A lone arginine stood out at the binding site, the only positively charged residue in a patch of acidic, polar and nonpolar ones. The site spanned helices and loops of the target, an MmcQ/YjbR family DNA-binding protein from Sphingosinicellaceae, and the binder was a nanobody. Nothing here was measured: all structures and binding effects were computational predictions.

Target sequence: MTFDDLTPAALALPGVTLGTSYGTPALKVAGKLICRLREDGDLALKVEDGLREALLETQADVFHTTPHYDGYPMLLVRLDVADAEQVAGLVERAWGTLASAKLRKQRQA

Starting nanobody: DVQLQASGGGSVQAGGSLRLSCVASQNVEDFFLLGWYRQVPGSQRERVALIILDYKLYAGSVEGRFTISRDNAKNSIYLQMNNLKPEDSAVYYCRALTSPDYWGQGTQVTVSS

Folding the sequences together gives this model.
């Protein structure tokens, strides 16, 4: 999959915008980073600690991290081998942790 | 504390079917990972089938034969096991993960040739 495969579904989420972070494409809600494309082709994605642990344990061929992200709720996704549906679901989850209660209510309808 | 109660194990002949059930004491929607693992004595516990949020993942040895499902209204997950083989014989454990990790007590599956 590619970063462009994410943008239609992500932009349909209330309050999501497409911009840049460190010179590469990024998706944000209310100015908060959901994910960004890195120059090496990996997606840096906001992921809660428990979910981060589950993904690293069960799908290490797709999800990985570096010492730079130690203590941060972030995960690297190898887009060339990732499943587009799974990553879209993870993006929506990250959106749900960052979005206001008002924005979340718009999605539940 | 979350409690997980696994059931539905038993003895079947090769080619048979079983359905395992796991009932949680809390809403199954609250977990990042729900799934089934299995273990034979003297071996490490191995993954069988998982739901990570809504994404399903199967071990290669069971793909096409086993189906994991979730019923939010019953706070349950299921493992439908078809075309069972003797190598599927194990204790099957259900798992639920949020921040703490929770495991069921296990249910024995025995497949005879």
């Amino acid at each position: 999959m590619t970063f462009d495969d994410l943008t239609p579904a992500a932009l349909a989420l209330p309050g999501v915008t497409l911009g840049t972070s460190y010179g590469t494409p990024a998706l944000k809600v209310a100015g908060k980073l959901i994910c960004r494309l890195r120059e090496d082709g990996d997606l840096a994605l906001k992921v809660e600690d428990g979910l981060r642990e589950a993904l690293l344990e069960t799908q290490a061929d797709v999800f990985h991290t570096t010492p730079h992200y130690d203590g941060y709720p972030m995960l690297l996704v190898r887009l060339d081998v990732a499943d587009a549906e799974q990553v879209a679901g993870l993006v929506e989850r990250a959106w749900g942790t960052l979005a206001s209660a008002k924005l979340r209510k718009q999605r539940q309808a | 504390d979350v409690q997980l109660q696994a059931s539905g194990g038993g003895s079947v002949q090769a080619g048979g079917s079983l359905r395992l059930s796991c009932v949680a004491s809390q809403n199954v929607e609250d977990f990042f990972l729900l799934g089934w693992y299995r273990q034979v004595p003297g071996s490490q516990r191995e993954r069988v089938a998982l739901i990570i949020l809504d994404y399903k993942l199967y071990a290669g040895s069971v793909e096409g034969r086993f189906t994991i499902s979730r019923d939010n209204a019953k706070n349950s997950i299921y493992l439908q096991m078809n075309n069972l083989k003797p190598e599927d014989s194990a204790v099957y454990y259900c798992r639920a993960l949020t921040s703490p990790d929770y495991w069921g007590q296990g249910t024995q599956v025995t497949v005879s040739s």

Numbering ran sequentially along each chain, not by an antibody scheme. Each candidate was made from, and compared with, the parent sequence, meaning the best design up to that point. All mutations were in the binder.

## Candidate 1: positions 32, 55 and 98

The mutations were F32→M, Y55→E and T98→I. F32, in CDR1, had rested against target E48, G50, L51 and R93; Y55, in CDR2, against target D83 and Q86; and T98, in CDR3, had grazed target G50. The candidate was predicted to bind far more weakly and was dropped. It could not be placed reliably on the target. A glutamate near target D83 may have been repelled, but no mutation was isolated.

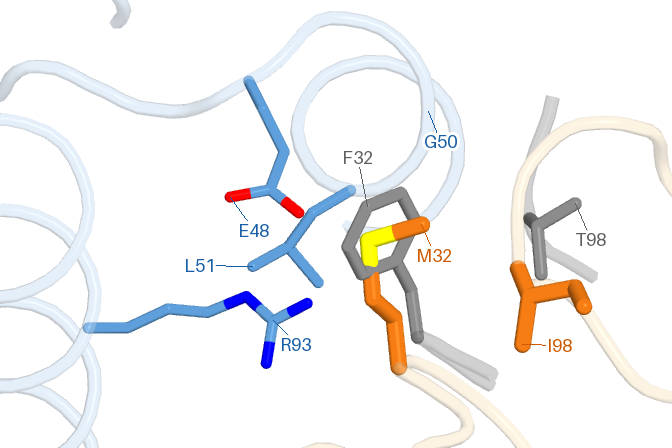
F32→M and T98→I near target E48, G50, L51 and R93, with old side chains gray, new ones orange and target residues blue. In every panel, a dashed line is a polar contact in that particular model; a bond that most other predictions lack is treated as absent in the text.

## Candidate 2: positions 33, 50 and 98

L33→V, L50→E and T98→K replaced residues that had touched target A54, T58 and, faintly, G50, respectively. Predicted binding was about the same, so the parent sequence stayed. Binder V33 and E50 both met target T58, while K98 found no lasting partner. Binder I52 gained contact with target Q59, and framework R47 stopped packing against target T58. These shifts may have offset one another.

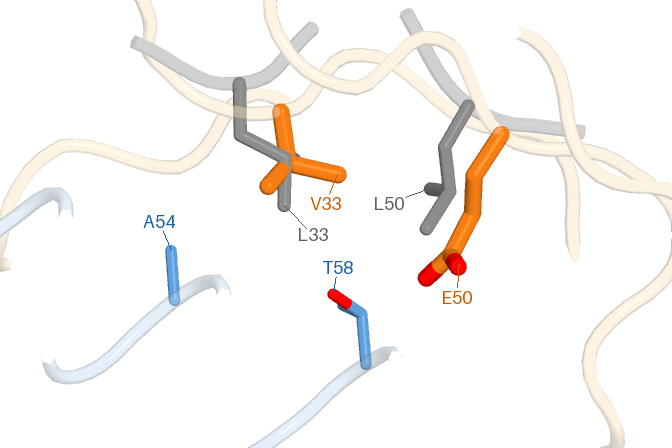
L33→V and L50→E beside target A54 and T58.

## Candidate 3: positions 32, 57 and 98

F32→N, L57→Q and T98→N introduced amides. F32 had covered the patch around target L51, L57 in CDR2 had leaned on target Q59, and T98 had skimmed target G50. This combination was predicted to bind far more weakly and was discarded. Binder N32 touched target G50 and L51 and hydrogen-bonded to target R93, but Q57 only brushed target T58 and Q59, and N98 held no contact. The hydrogen bond apparently could not repay the lost nonpolar packing.

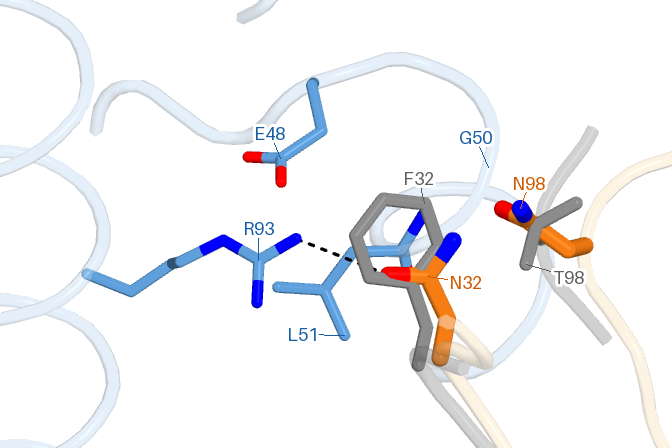
F32→N and T98→N with target E48, G50, L51 and R93.

## Candidate 4: position 57

L57→Q was made alone, removing the leucine that had lain against target Q59. The prediction was for weaker binding, and the leucine stayed. Binder Q57 merely grazed target T58 and Q59. Binder I52 picked up target Q59, while R47 lost its packing against target T58. A flexible, polar glutamine probably covered this spot less well than leucine.

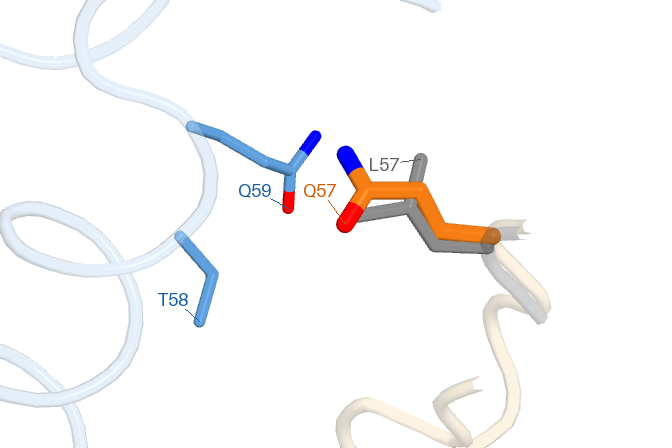
L57→Q next to target T58 and Q59.

## Candidate 5: position 57

L57→F put an aromatic ring in place of the same leucine beside target Q59. The candidate was predicted to bind far more weakly and was rejected. No dependable bound arrangement emerged. Together with the glutamine result, this suggested that the position needed leucine's shape as well as its nonpolar character.

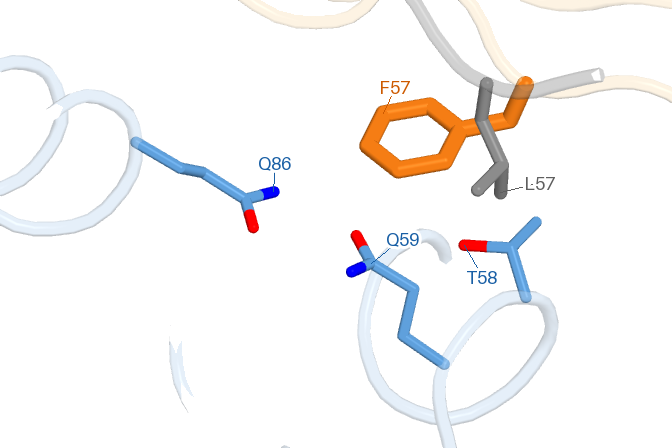
L57→F among target T58, Q59 and Q86.

## Candidate 6: position 32

F32→N, on its own, removed the ring that had spanned target E48, G50, L51 and R93. Binding was predicted to be weaker, and the parent sequence was retained. Binder N32 reached only target G50 and L51, this time without the hydrogen bond. Binder I52 gained target L55, and R47 no longer packed against target T58. A polar amide was probably a poor partner for target L51.

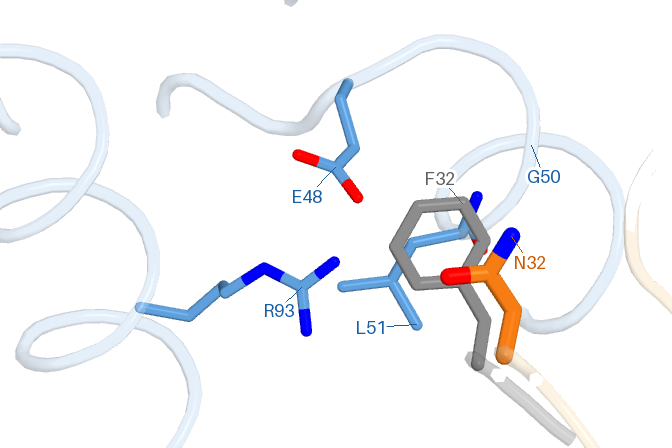
F32→N facing target E48, G50, L51 and R93.

## Candidate 7: positions 33, 53 and 98

The mutations were L33→Q, L53→R and T98→L. L33, in CDR1, had sat against target A54; L53, in CDR2, against target L51 and R93; and T98 just within reach of target G50. Predicted to bind far more weakly, the candidate was set aside. Its position on the target was uncertain. Burying polar groups, or bringing an arginine near target R93, could have been costly, though the causes were not separable.

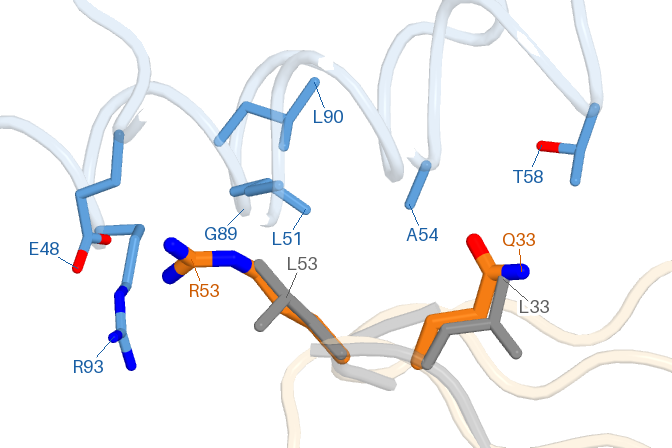
L53→R and L33→Q, laid onto the parent's pose, near target L51, A54, T58 and R93.

## Candidate 8: positions 33, 50 and 52

L33→F and L50→M replaced leucines touching target A54 and T58, respectively. I52→N replaced a CDR2 residue lying loosely over target L51, L55, T58 and Q59. The trio was predicted to bind far more weakly and was not kept. No trustworthy complex was obtained. Extra bulk at binder position 33 or polarity at 52 might have disturbed the fit against the helix.

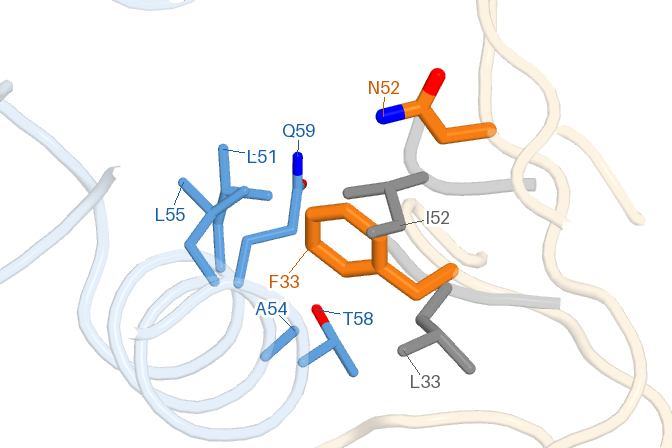
L33→F and I52→N, laid onto the parent's pose, by target L51, A54, L55, T58 and Q59.

## Candidate 9: positions 32, 52 and 95

F32→Y, I52→L and R95→F were combined. F32 and I52 had both bordered target L51, the latter only lightly, and R95 in CDR3 had formed a salt bridge with target E57. Far weaker binding was predicted, leaving the parent sequence in place. The binding geometry was unresolved. Phenylalanine could not have kept the salt bridge, a plausible cost, but the other mutations may also have mattered.

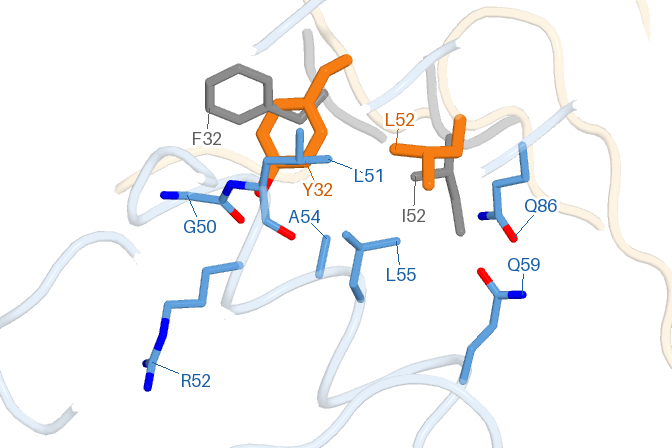
F32→Y and I52→L, laid onto the parent's pose, around target G50, L51, A54, L55 and Q59.

## Candidate 10: position 97

L97→K changed a CDR3 leucine that had rested on target A54. The candidate was predicted to bind more tightly and became the parent sequence. Binder K97 kept the contact with target A54 and added a salt bridge to target E53. Lysine likely suited the spot because its hydrocarbon stem could stand in for leucine while its charged tip reached the acid.

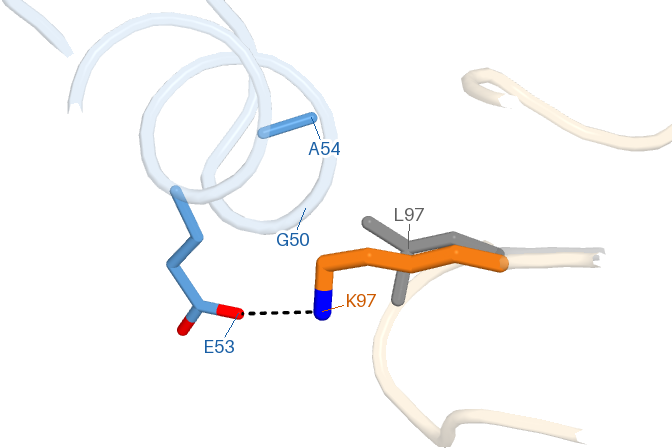
L97→K alongside target G50, E53 and A54.

## Candidate 11: position 98

T98→S removed a methyl group from a residue in marginal contact with target G50. Predicted binding hardly moved, and the mutation was not adopted. Binder S98 grazed the same glycine, suggesting that the methyl had contributed little.

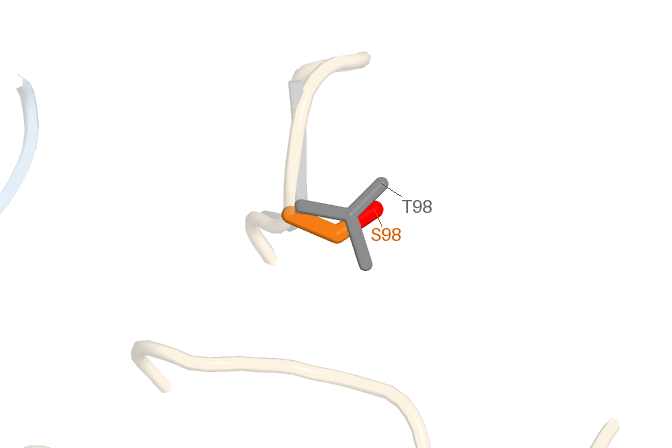
T98→S, with no target residue close enough to draw.

## Candidate 12: position 100

P100→S replaced a CDR3 proline that had no persistent contact with the target. The candidate was predicted to bind about as tightly as the parent sequence, which stayed. The serine also lay clear of the target, and the proline's rigidity seemed dispensable.

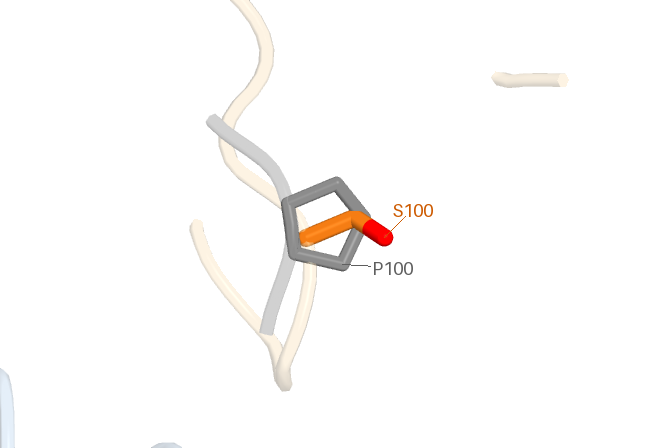
P100→S, with no target residue within drawing range.

## Candidate 13: position 33

L33→F, now alone, enlarged the side chain that had sat against target A54. It was predicted to bind far more weakly, so leucine remained. Binder F33 met target T58 instead of A54, and binder I52 gained target L55. Valine had made the same shift to T58 in candidate 2 without a net penalty, so the ring's bulk was the likelier problem.

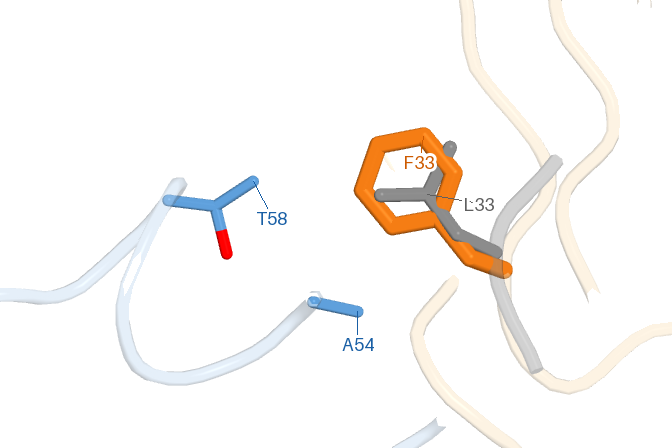
L33→F beside target A54 and T58.

## Candidate 14: positions 32, 98 and 100

F32→V was combined with T98→S and P100→S. In the current parent sequence, F32 had touched target E48, G50 and L51, T98 had skimmed target G50, and P100 had stood clear. Together they were predicted to bind more tightly, and all three were carried forward.

Binder V32 touched only target L51, the serines behaved as before, and binder I52 settled against target L55. A compact nonpolar residue at position 32 may have eased the fit. Each serine had been neutral alone, but valine was never tested separately, so the gain belonged to the combination. The I52 contact had also appeared in weaker candidates and could not explain it alone.

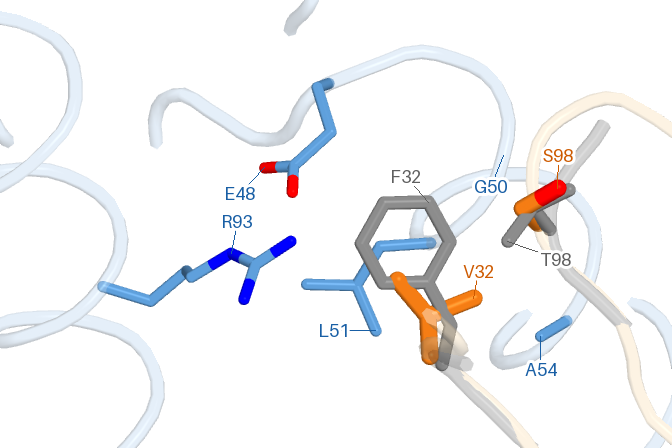
F32→V and T98→S near target E48, G50, L51, A54 and R93.

## Candidate 15: position 100

S100→N altered a residue that had lain away from the target. The predicted binding was essentially unchanged, and serine stayed. Binder N100 made no lasting contact either, although K97 lost some packing against target E53. The position probably tolerated substitution because it lay outside the interface.

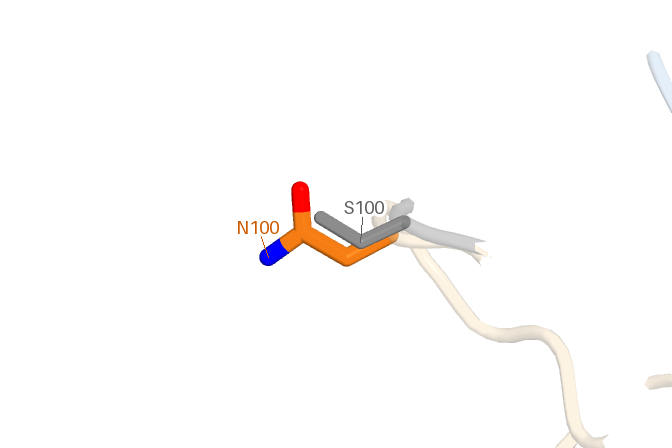
S100→N, with no target residue near enough to show.

## Candidate 16: position 55

Y55→F removed the hydroxyl from the ring lying against target D83 and Q86. No appreciable change in binding was predicted, and tyrosine was retained. Binder F55 kept both contacts, while K97 again lost packing against target E53. The ring apparently sufficed without its hydroxyl.

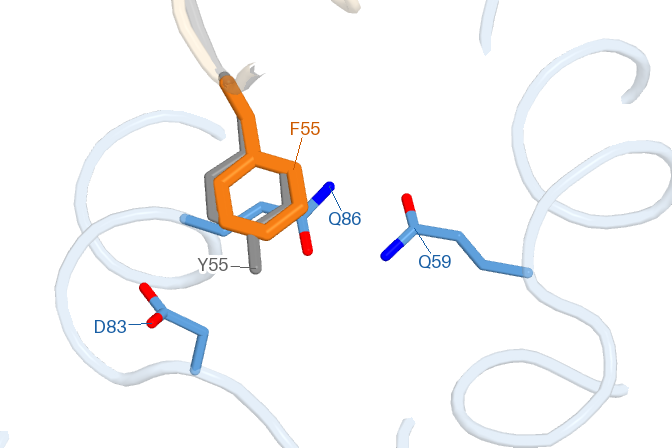
Y55→F with target Q59, D83 and Q86.

## Candidate 17: positions 32, 57 and 99

The mutations were V32→L, L57→H and S99→H. V32 had touched target L51, L57 had leaned on target Q59, and S99 in CDR3 had brushed target G50 and E53. This candidate was predicted to bind far more weakly and was dropped. Binder L32 reached target G50 and L51, H57 only grazed target T58, and H99 held no contact. Losing the contact with target Q59 fitted the earlier results at position 57, but no mutation was isolated.

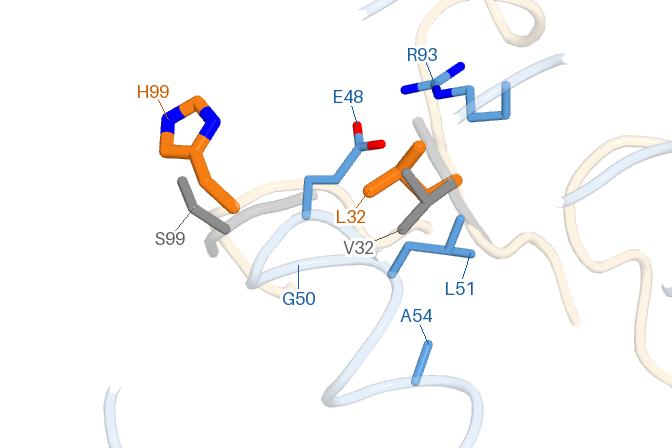
V32→L and S99→H around target E48, G50, L51, A54 and R93.

## The resulting design

Candidate 14 was the best overall, carrying F32→V, L97→K, T98→S and P100→S. It was predicted to bind far more tightly than the starting nanobody, with a confidently modelled interface.

Final nanobody: DVQLQASGGGSVQAGGSLRLSCVASQNVEDFVLLGWYRQVPGSQRERVALIILDYKLYAGSVEGRFTISRDNAKNSIYLQMNNLKPEDSAVYYCRAKSSSDYWGQGTQVTVSS

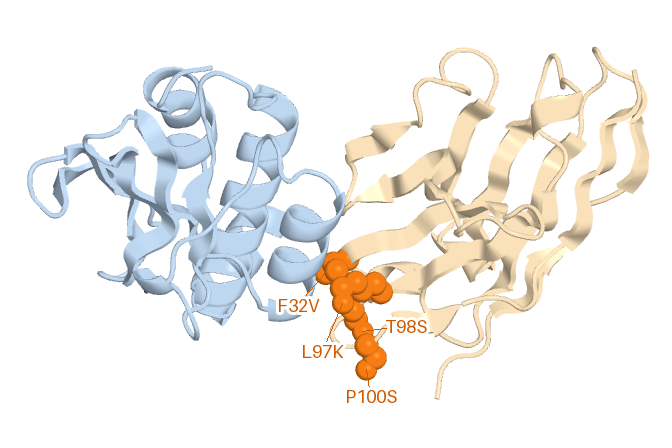
The whole final complex, with the target pale blue, the binder pale orange and side chains that differ from the start as orange spheres.

## What the target wanted

The predictions favored aliphatic side chains along the target's helix: binder V32 and L53 against target L51, L33 against target A54, I52 against target L55, and L50 against target T58. Binder L53 also met target R93, and R47 hydrogen-bonded to the backbone of target T58. Beside the loops, they favored leucine at binder position 57 for target Q59, and accepted tyrosine or phenylalanine at 55 for target D83 and Q86.

Positive charges complemented the helix's acids, with binder R95 paired to target E57 and K97 to target E53. The lysine was the only mutation to improve predicted binding on its own.

Binder positions 98 and 100 tolerated small polar residues, and glutamate at 50 was accepted in one combination. The predictions argued against asparagine at binder position 32, phenylalanine at 33, and either glutamine or phenylalanine at 57.